The binder covers a surface of a bacterial acetyltransferase where strands and loops lie beside short helices, mixing nonpolar patches with charged side chains and exposed backbone.

Target sequence: MQLKNPVMKKTEKQKMLAGELYLADDPELVEDSKRASRLLGTYNSTTIEQQEQRQEILRELFGKIGKKATIVPPFHCDYGDNIYAGNKLYINYGCVILDCNIVHIGDNVLCGPCVQIYTAYHPTEPEIRLTGQELASPIKIGDNVWIGGNVVICPGVTIGNNTTIGAGSVVTKDIPENAIAAGNPCRIIRHLS

Starting minibinder, 63 residues: MEVEDLFKGLFSKEEAKMYLLNSGFKEAKRETGETFEEFKKRILKDDPEAESIFKKYLPEYYE

A model of the two together, with the target as the first chain:
């Protein structure tokens, strides 16, 4: 662990987690991705009767996952280790989390089907993108959030506690707590209380 | 690189530290089979605040 080392050459994983330009084909990142892919292959082959196996795989896959989680297959993520979720997470089928940076999910979060959480993006400058380098910004979802089906959450977004995101929305900017928001781009429709 | 520089300020200093410690433990466990108690003992020599972070954010390791 190198939390306080002097300025040394960062690994590609360190660059990725720092939100700096990184190369995903780096051997360490490729191996991390292969581990996640194997776990997901097994997870997505389970049936509803295999709940104990599902819970075991989620605990191994995720950086943290709380008690009473339900994730309906199929589910996909890049690494798993960068997903930190609280208790009583419910994720409906077809969801994708590109966890090239931290995805923090609080307690009692509900995700509808086909929700897409993207920490990763490519540079918009074509010359930089042609290098193969990528970027990733963390995403934070608070407690008691309901995310409707087919929502896309873009890199670097924070969604506050108790907020509802309407189905089909594209969340490009932070949404405060206690809000109901929807649309593409997503915007606040009203505040709770 | 300081801990607080990770994650572009989106997370608190404690949260950022938790992510790094947990990543370190999971990596150590995978590479060497190190138990949580062994990892904790090793880390607390240089970072005594780590135990309060584990207890607050990752209490399942103490079960």
């Amino acid at each position: 662990m190198q939390l306080k080392n002097p300025v040394m050459k960062k690994t590609e994983k360190q660059k990725m987690l720092a939100g700096e330009l990184y190369l995903a084909d780096d051997p360490e990142l490729v191996e991390d991705s292969k581990r996640a892919s194997r776990l997901l292959g097994t997870y997505n082959s389970t049936t509803i009767e295999q709940q104990e196996q599902r819970q075991e795989i989620l605990r191994e896959l995720f950086g943290k996952i709380g008690k009473k989680a339900t994730i309906v297959p199929p589910f996909h993520c890049d690494y798993g280790d960068n997903i930190y979720a609280g208790n009583k997470l419910y994720i409906n089928y077809g969801c994708v989390i590109l966890d090239c940076n931290i995805v923090h999910i609080g307690d009692n979060v509900l995700c509808g089907p086909c929700v897409q959480i993207y920490t990763a993006y490519h540079p918009t400058e074509p010359e930089i993108r042609l290098t193969g380098q990528e970027l990733a910004s963390p995403i934070k979802i608070g407690d008691n959030v309901w995310i409707g089906g087919n929502v896309v959450i873009c890199p670097g977004v924070t969604i506050g506690n108790n907020t509802t995101i309407g189905a089909g929305s594209v969340v490009t900017k932070d949404i405060p707590e206690n809000a109901i928001a929807a649309g593409n781009p997503c915007r606040i429709i009203r505040h709770l209380s | 690189m300081e801990v607080e520089d990770l994650f572009k300020g989106l997370f608190s200093k404690e949260e950022a530290k938790m992510y790094l410690l947990n990543s370190g433990f999971k990596e150590a466990k995978r590479e060497t089979g190190e138990t949580f108690e062994e990892f904790k003992k090793r880390i607390l020599k240089d970072d005594p605040e780590a135990e309060s972070i584990f207890k607050k954010y990752l209490p399942e390791y103490y079960e």

All structures and effects on binding described here are computed, not measured, and may be mistaken. Each step makes replacements in the incumbent, the best binder so far, and is judged against it.

## Step 1: positions 30 and 61

R30->E with Y61->G is predicted to be severely damaging. Binder R30, on helix 2, forms a salt bridge with target D81 and lies against target R35 despite their like charge, while loop residue Y61 only grazes target G63. The variant has no reliable placement. Glutamate might repel D81, and glycine might loosen the loop, but the two effects cannot be separated. The incumbent stays.

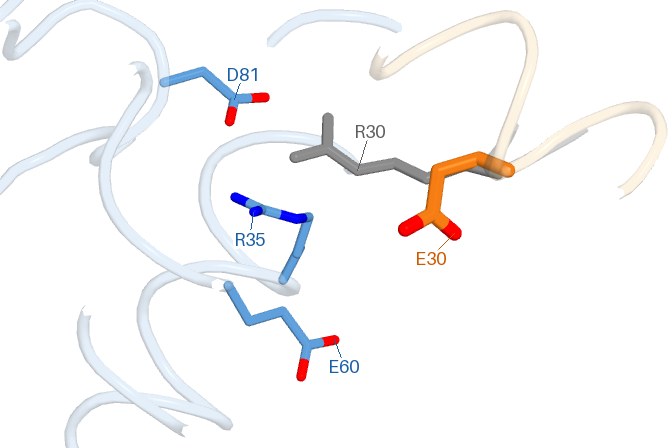
R30->E near target R35, E60 and D81, with the old side chain gray, the new one orange and target residues blue. Throughout, dashed lines are the polar contacts of just the one model drawn; only those that persist from model to model count as bonds in the text.

## Step 2: positions 8 and 57

K8->Q and Y57->W are predicted to be tolerated, with little net change. In a binder loop, K8 rests on target G19, whereas glutamine hydrogen-bonds to target S137 and touches P138. Position 57, on helix 4, keeps its backbone hydrogen bond to target K64. Gains and losses elsewhere appear to balance, and neither replacement is kept.

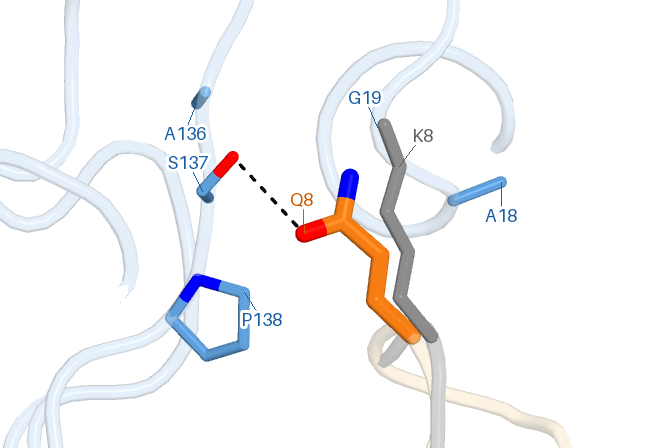
K8->Q among target A18, G19, S137 and P138.

## Step 3: positions 3 and 26

Together, V3->M and K26->H are predicted to be highly damaging. Binder V3, on helix 1, hardly reaches target L3. K26, on helix 2, bonds to the backbone of target E60 and F62 and pairs with D81. Shorter and mostly uncharged, histidine may be unable to do the same, though the variant cannot be placed with confidence and methionine may share the blame. Both are dropped.

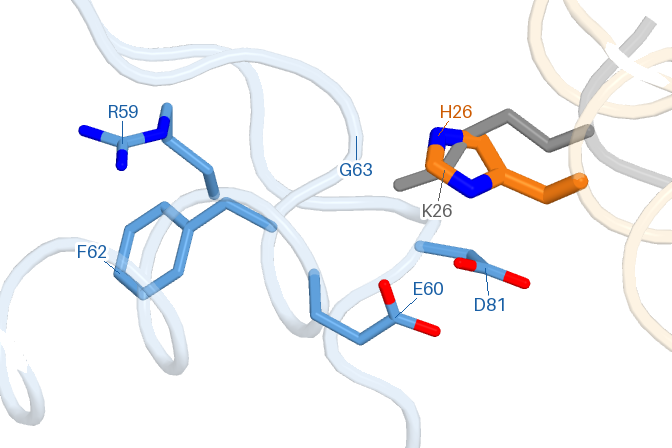
K26->H beside target E60, F62, G63 and D81.

## Step 4: positions 29 and 57

The pair K29->A and Y57->F is predicted to be tolerated, leaving the incumbent in place. Binder position 29, on helix 2, has no lasting target contact either way. Phenylalanine at 57 retains the bond to target K64, as expected for an interaction made through the backbone. Binder K26 shifts its backbone bonding and loses target D81, without an evident net cost.

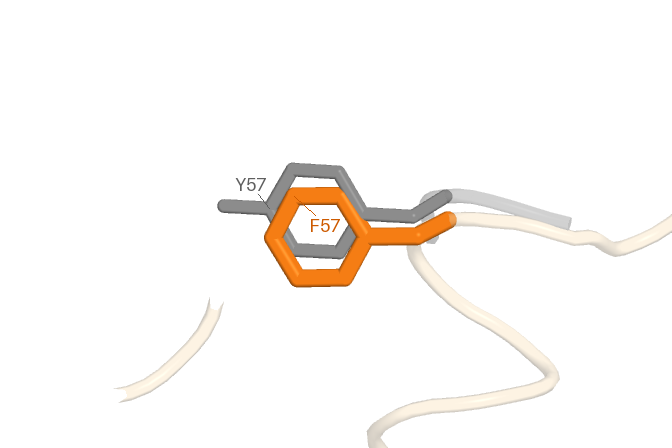
Y57->F, with no target residue close enough to be drawn.

## Step 5: position 21

On its own, L21->A is predicted to be very damaging and is discarded. The leucine, on binder helix 2, leans against target M1; with alanine, no dependable complex emerges. One modest contact hardly explains so large a loss, so leucine may also support the binder's own fold.

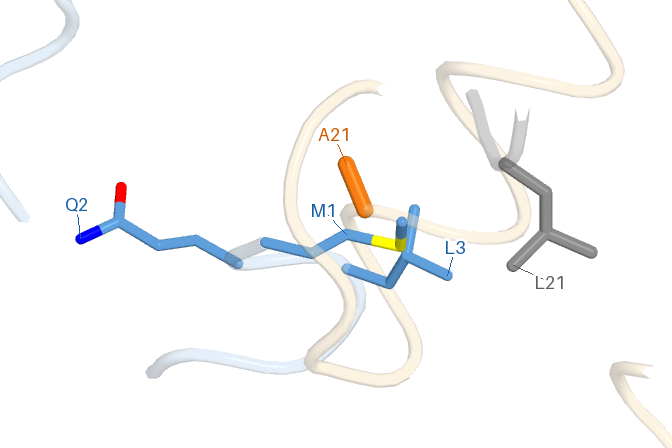
L21->A, overlaid on the earlier design's pose, near target M1, Q2 and L3.

## Step 6: positions 21 and 30

Combining L21->A with R30->Q is also predicted to be severely damaging, and the incumbent stands. Neutral glutamine would remove both the repulsion from target R35 and the salt bridge to D81. However, alanine at 21 already leaves the binding mode unresolved, so the same result here says little about position 30.

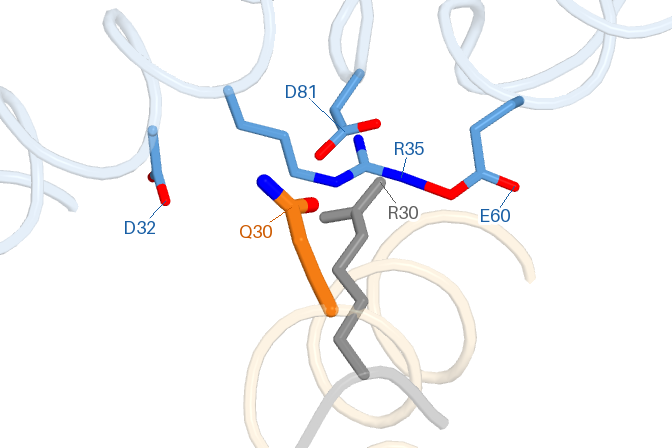
R30->Q facing target D32, R35, E60 and D81.

## Step 7: positions 20 and 21

L20->R with L21->I is predicted to be damaging. These helix 2 leucines touch target L3 and M1 respectively, and neither successor holds a steady contact. The binder shifts, so that its K29 and R30 pair with target E60 while its K26 loses D81. A charge at 20 or altered branching at 21 may fit this nonpolar patch poorly. Both leucines stay.

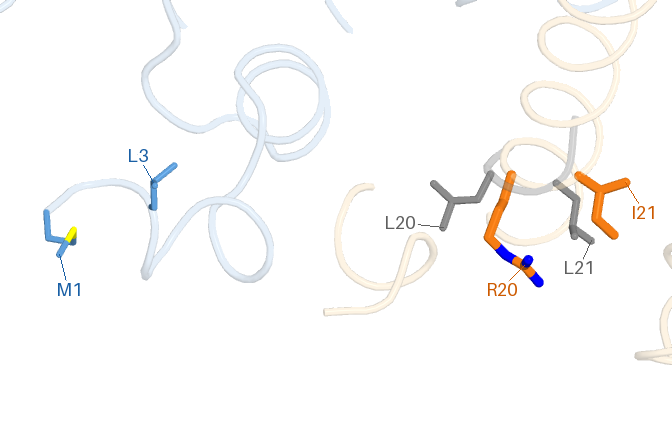
L20->R and L21->I near target M1 and L3.

## Step 8: positions 15 and 22

E15->R and N22->D are jointly predicted to be strongly damaging and are not retained. On binder helix 2, E15 pairs with target K140, while N22 hydrogen-bonds to target Y84 and the backbone of G63. The variant has no trustworthy pose. Arginine would bring like charges together, and aspartate lacks asparagine's hydrogen-bond donor, so either could be responsible.

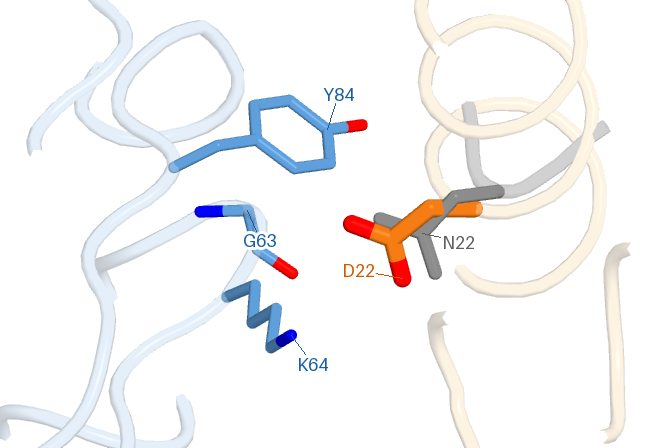
N22->D, overlaid on the earlier design's pose, beside target G63, K64 and Y84.

## Step 9: positions 10, 26 and 58

L10->F, K26->R and L58->R together are predicted to be advantageous. At binder loop position 10, phenylalanine keeps leucine's contacts with target P138 and I139 and extends to K140 and G156. Arginine at 26 preserves lysine's interactions, adds a bond to the backbone of target L61 and lies against G63, although it approaches the positive R35. In another binder loop, L58 only brushes target K64, whereas arginine rests on it and bonds to the backbone of G63.

Broader packing and additional hydrogen-bond donors plausibly both help, but this step cannot divide the credit. All three enter the new incumbent.

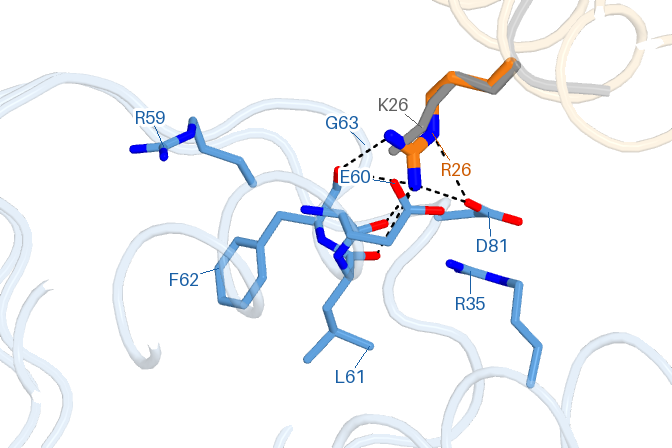
K26->R among target R35, E60, L61, F62, G63 and D81.

## Step 10: position 22

N22->K is predicted to be severely damaging, so asparagine remains. Its compact amide links target G63 and Y84, and with lysine the binder finds no convincing position. Together with the aspartate variant, this suggests that the site favors a short, neutral group able both to donate and to accept hydrogen bonds.

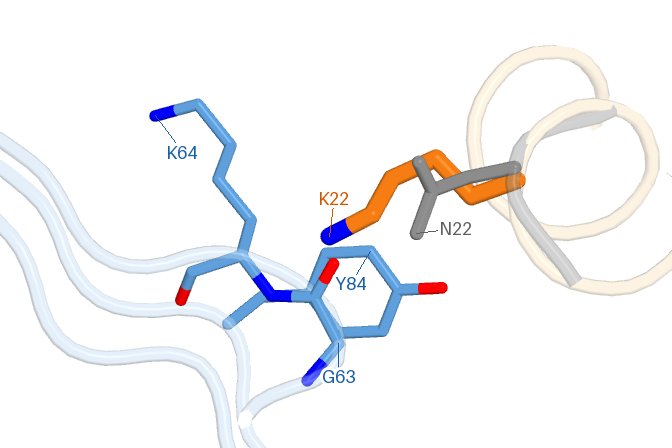
N22->K, overlaid on the earlier design's pose, near target G63, K64 and Y84.

## Step 11: positions 6 and 20

L6->Y with L20->M is predicted to be advantageous, and both are carried forward. On binder helix 1, tyrosine maintains leucine's packing against target L17 and A18 and adds a hydrogen bond to the backbone of Q14. Position 20 has no steady contact in either model. The contacts point toward tyrosine, which combines a nonpolar ring with a polar tip, but its contribution is not isolated.

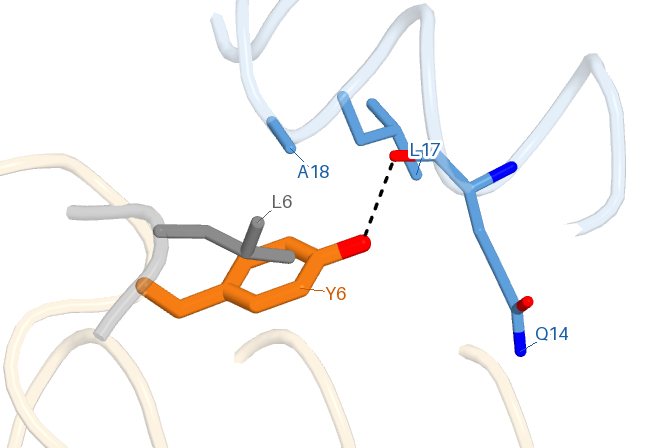
L6->Y against target Q14, L17 and A18.

## Step 12: position 19

Y19->F is predicted to be tolerated, with no appreciable change. On binder helix 2, either ring sits against target Y84 and I102, and the backbone bond to Y84 persists. Tyrosine's hydrogen bond to target H104 gives way to simple packing, suggesting that the hydroxyl is dispensable. The incumbent keeps tyrosine.

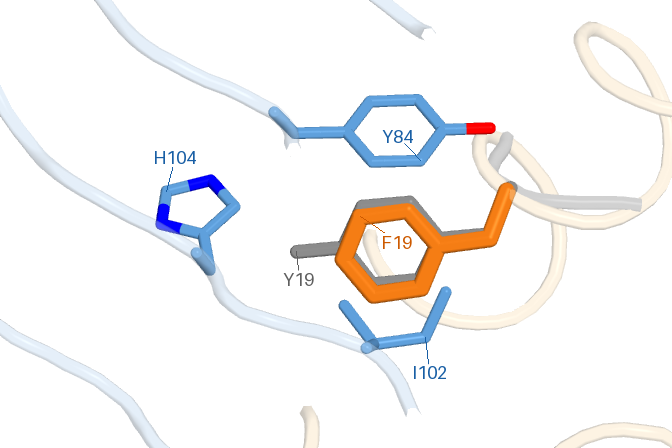
Y19->F beside target Y84, I102 and H104.

## Step 13: positions 18 and 30

For M18->R with R30->Y, the effect is predicted to be heavily damaging. Binder M18, on helix 2, packs against target Y84, and arginine would put a charge there, close to target K64. Tyrosine at 30 cannot form a salt bridge with target D81. With no reliable structure for the variant, the cause stays uncertain, and neither replacement is adopted.

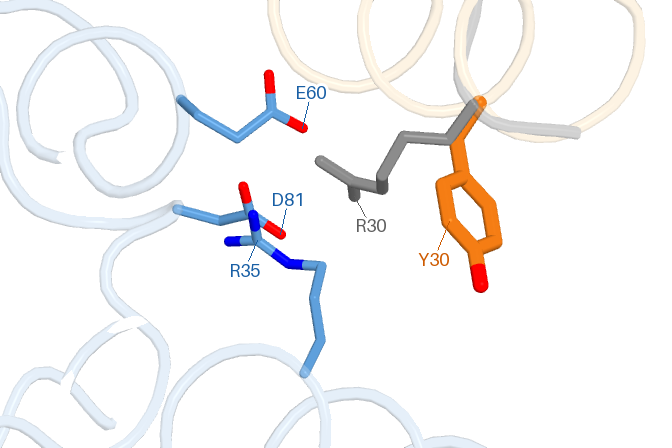
R30->Y, overlaid on the earlier design's pose, near target R35, E60 and D81.

## Step 14: position 26

The reversal R26->K is predicted to be strongly damaging. Lysine still pairs with target D81 and bonds to the backbone of R59, E60 and F62, but loses the L61 bond and the packing on G63. Binder Y6 also loses its bond to target Q14. Arginine's broad, flat guanidinium group probably suits this stretch of backbone better, though the contacts only partly explain the size of the drop. R26 stays.

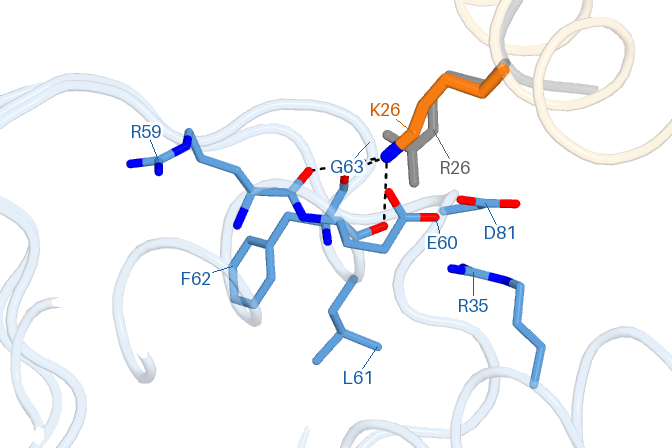
R26->K among target R59, E60, L61, F62, G63 and D81.

## Step 15: position 18

M18->F is predicted to be advantageous and yields a new incumbent. Methionine touches target Y84, while phenylalanine reaches both Y84 and K64. The ring likely covers more of the aromatic side chain and the lysine's hydrocarbon stem. The gain comes even though binder R30 now sits near the like-charged target K13.

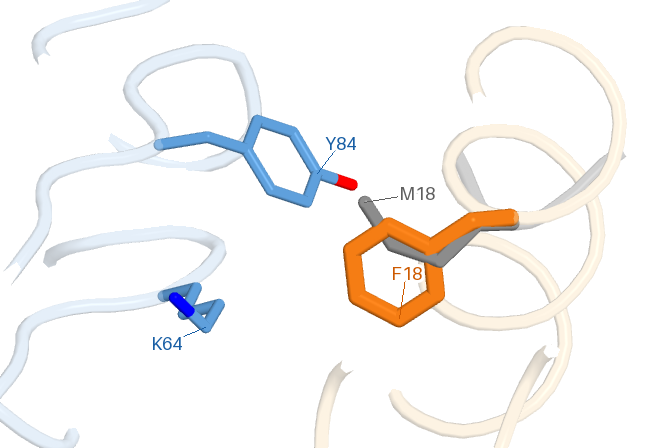
M18->F against target K64 and Y84.

## Step 16: position 19

With F18 in place, Y19->F is again predicted to be tolerated. The ring contacts target Y84, I102 and H104, giving up the hydrogen bond to H104 at no apparent cost. This reinforces the inference that packing matters more here than the hydroxyl. The incumbent is unchanged.

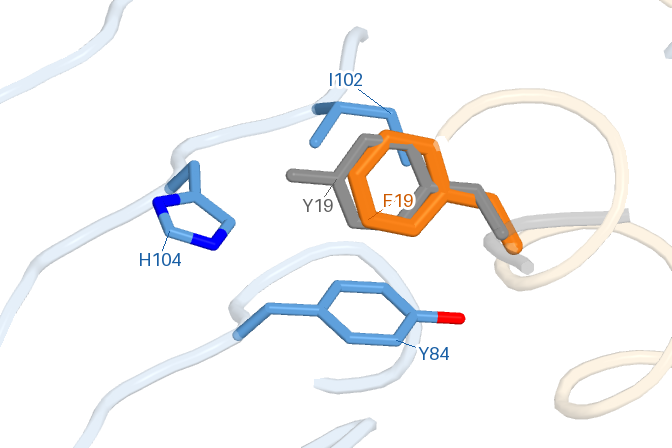
Y19->F near target Y84, I102 and H104.

## Step 17: position 39

F39->W is predicted to be tolerated but brings no benefit, and it is not kept. Neither ring, on binder helix 3, makes a persistent target contact, so the extra bulk seems to add nothing to the interface.

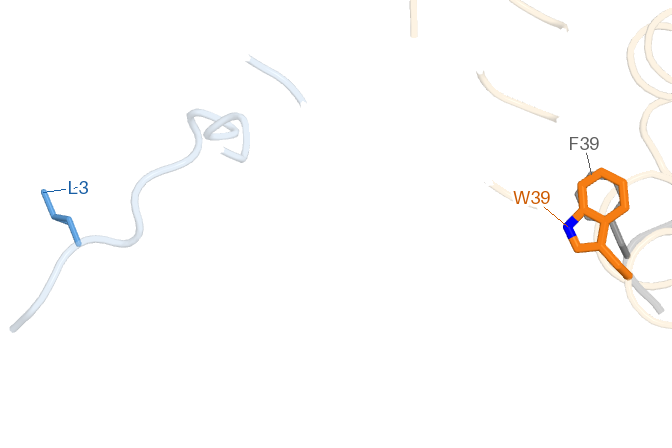
F39->W with target L3 nearby.

## The resulting binder

The best design comes from step 15 and carries L6->Y, L10->F, M18->F, L20->M, K26->R and L58->R. Its interface is confidently modelled, and it is predicted to bind far better than the starting design.

Final sequence: MEVEDYFKGFFSKEEAKFYMLNSGFREAKRETGETFEEFKKRILKDDPEAESIFKKYRPEYYE

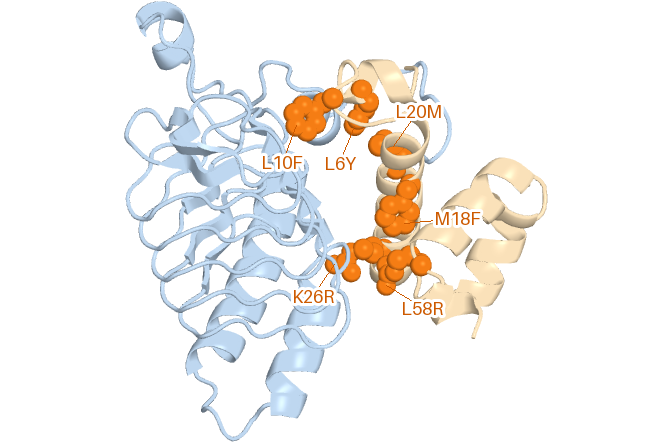
The final complex, with the target pale blue, the binder pale orange and side chains that differ from the start as orange spheres.

## What this target wants

The predictions favor aromatic coverage of the target's nonpolar patches. Binder F18 and Y19 lie against target Y84, with tyrosine or phenylalanine serving equally at 19. Binder F7, F10 and F11 cover the region around target I102, H104 and P138, and binder Y6 meets target Q14, L17 and A18. Among the added rings, only F18 is supported by a single replacement.

Along the target backbone from E60 to G63, the models favor precise hydrogen bonding, with asparagine at binder position 22 and arginine at 26, which also pairs with target D81. Leucine is preferred at 21, near the target's N terminus. Binder E15 and R30 form salt bridges worth preserving, and R58 adds contact with target K64, although none of these is tested alone.

The clearest things to avoid are alanine at 21 and lysine at 22 or 26. Charge reversal at 15 or 30 and arginine at 18 or 20 are suspect, on evidence from combined replacements only. The changes tried at 8, 29, 39 and 57 offer no predicted gain.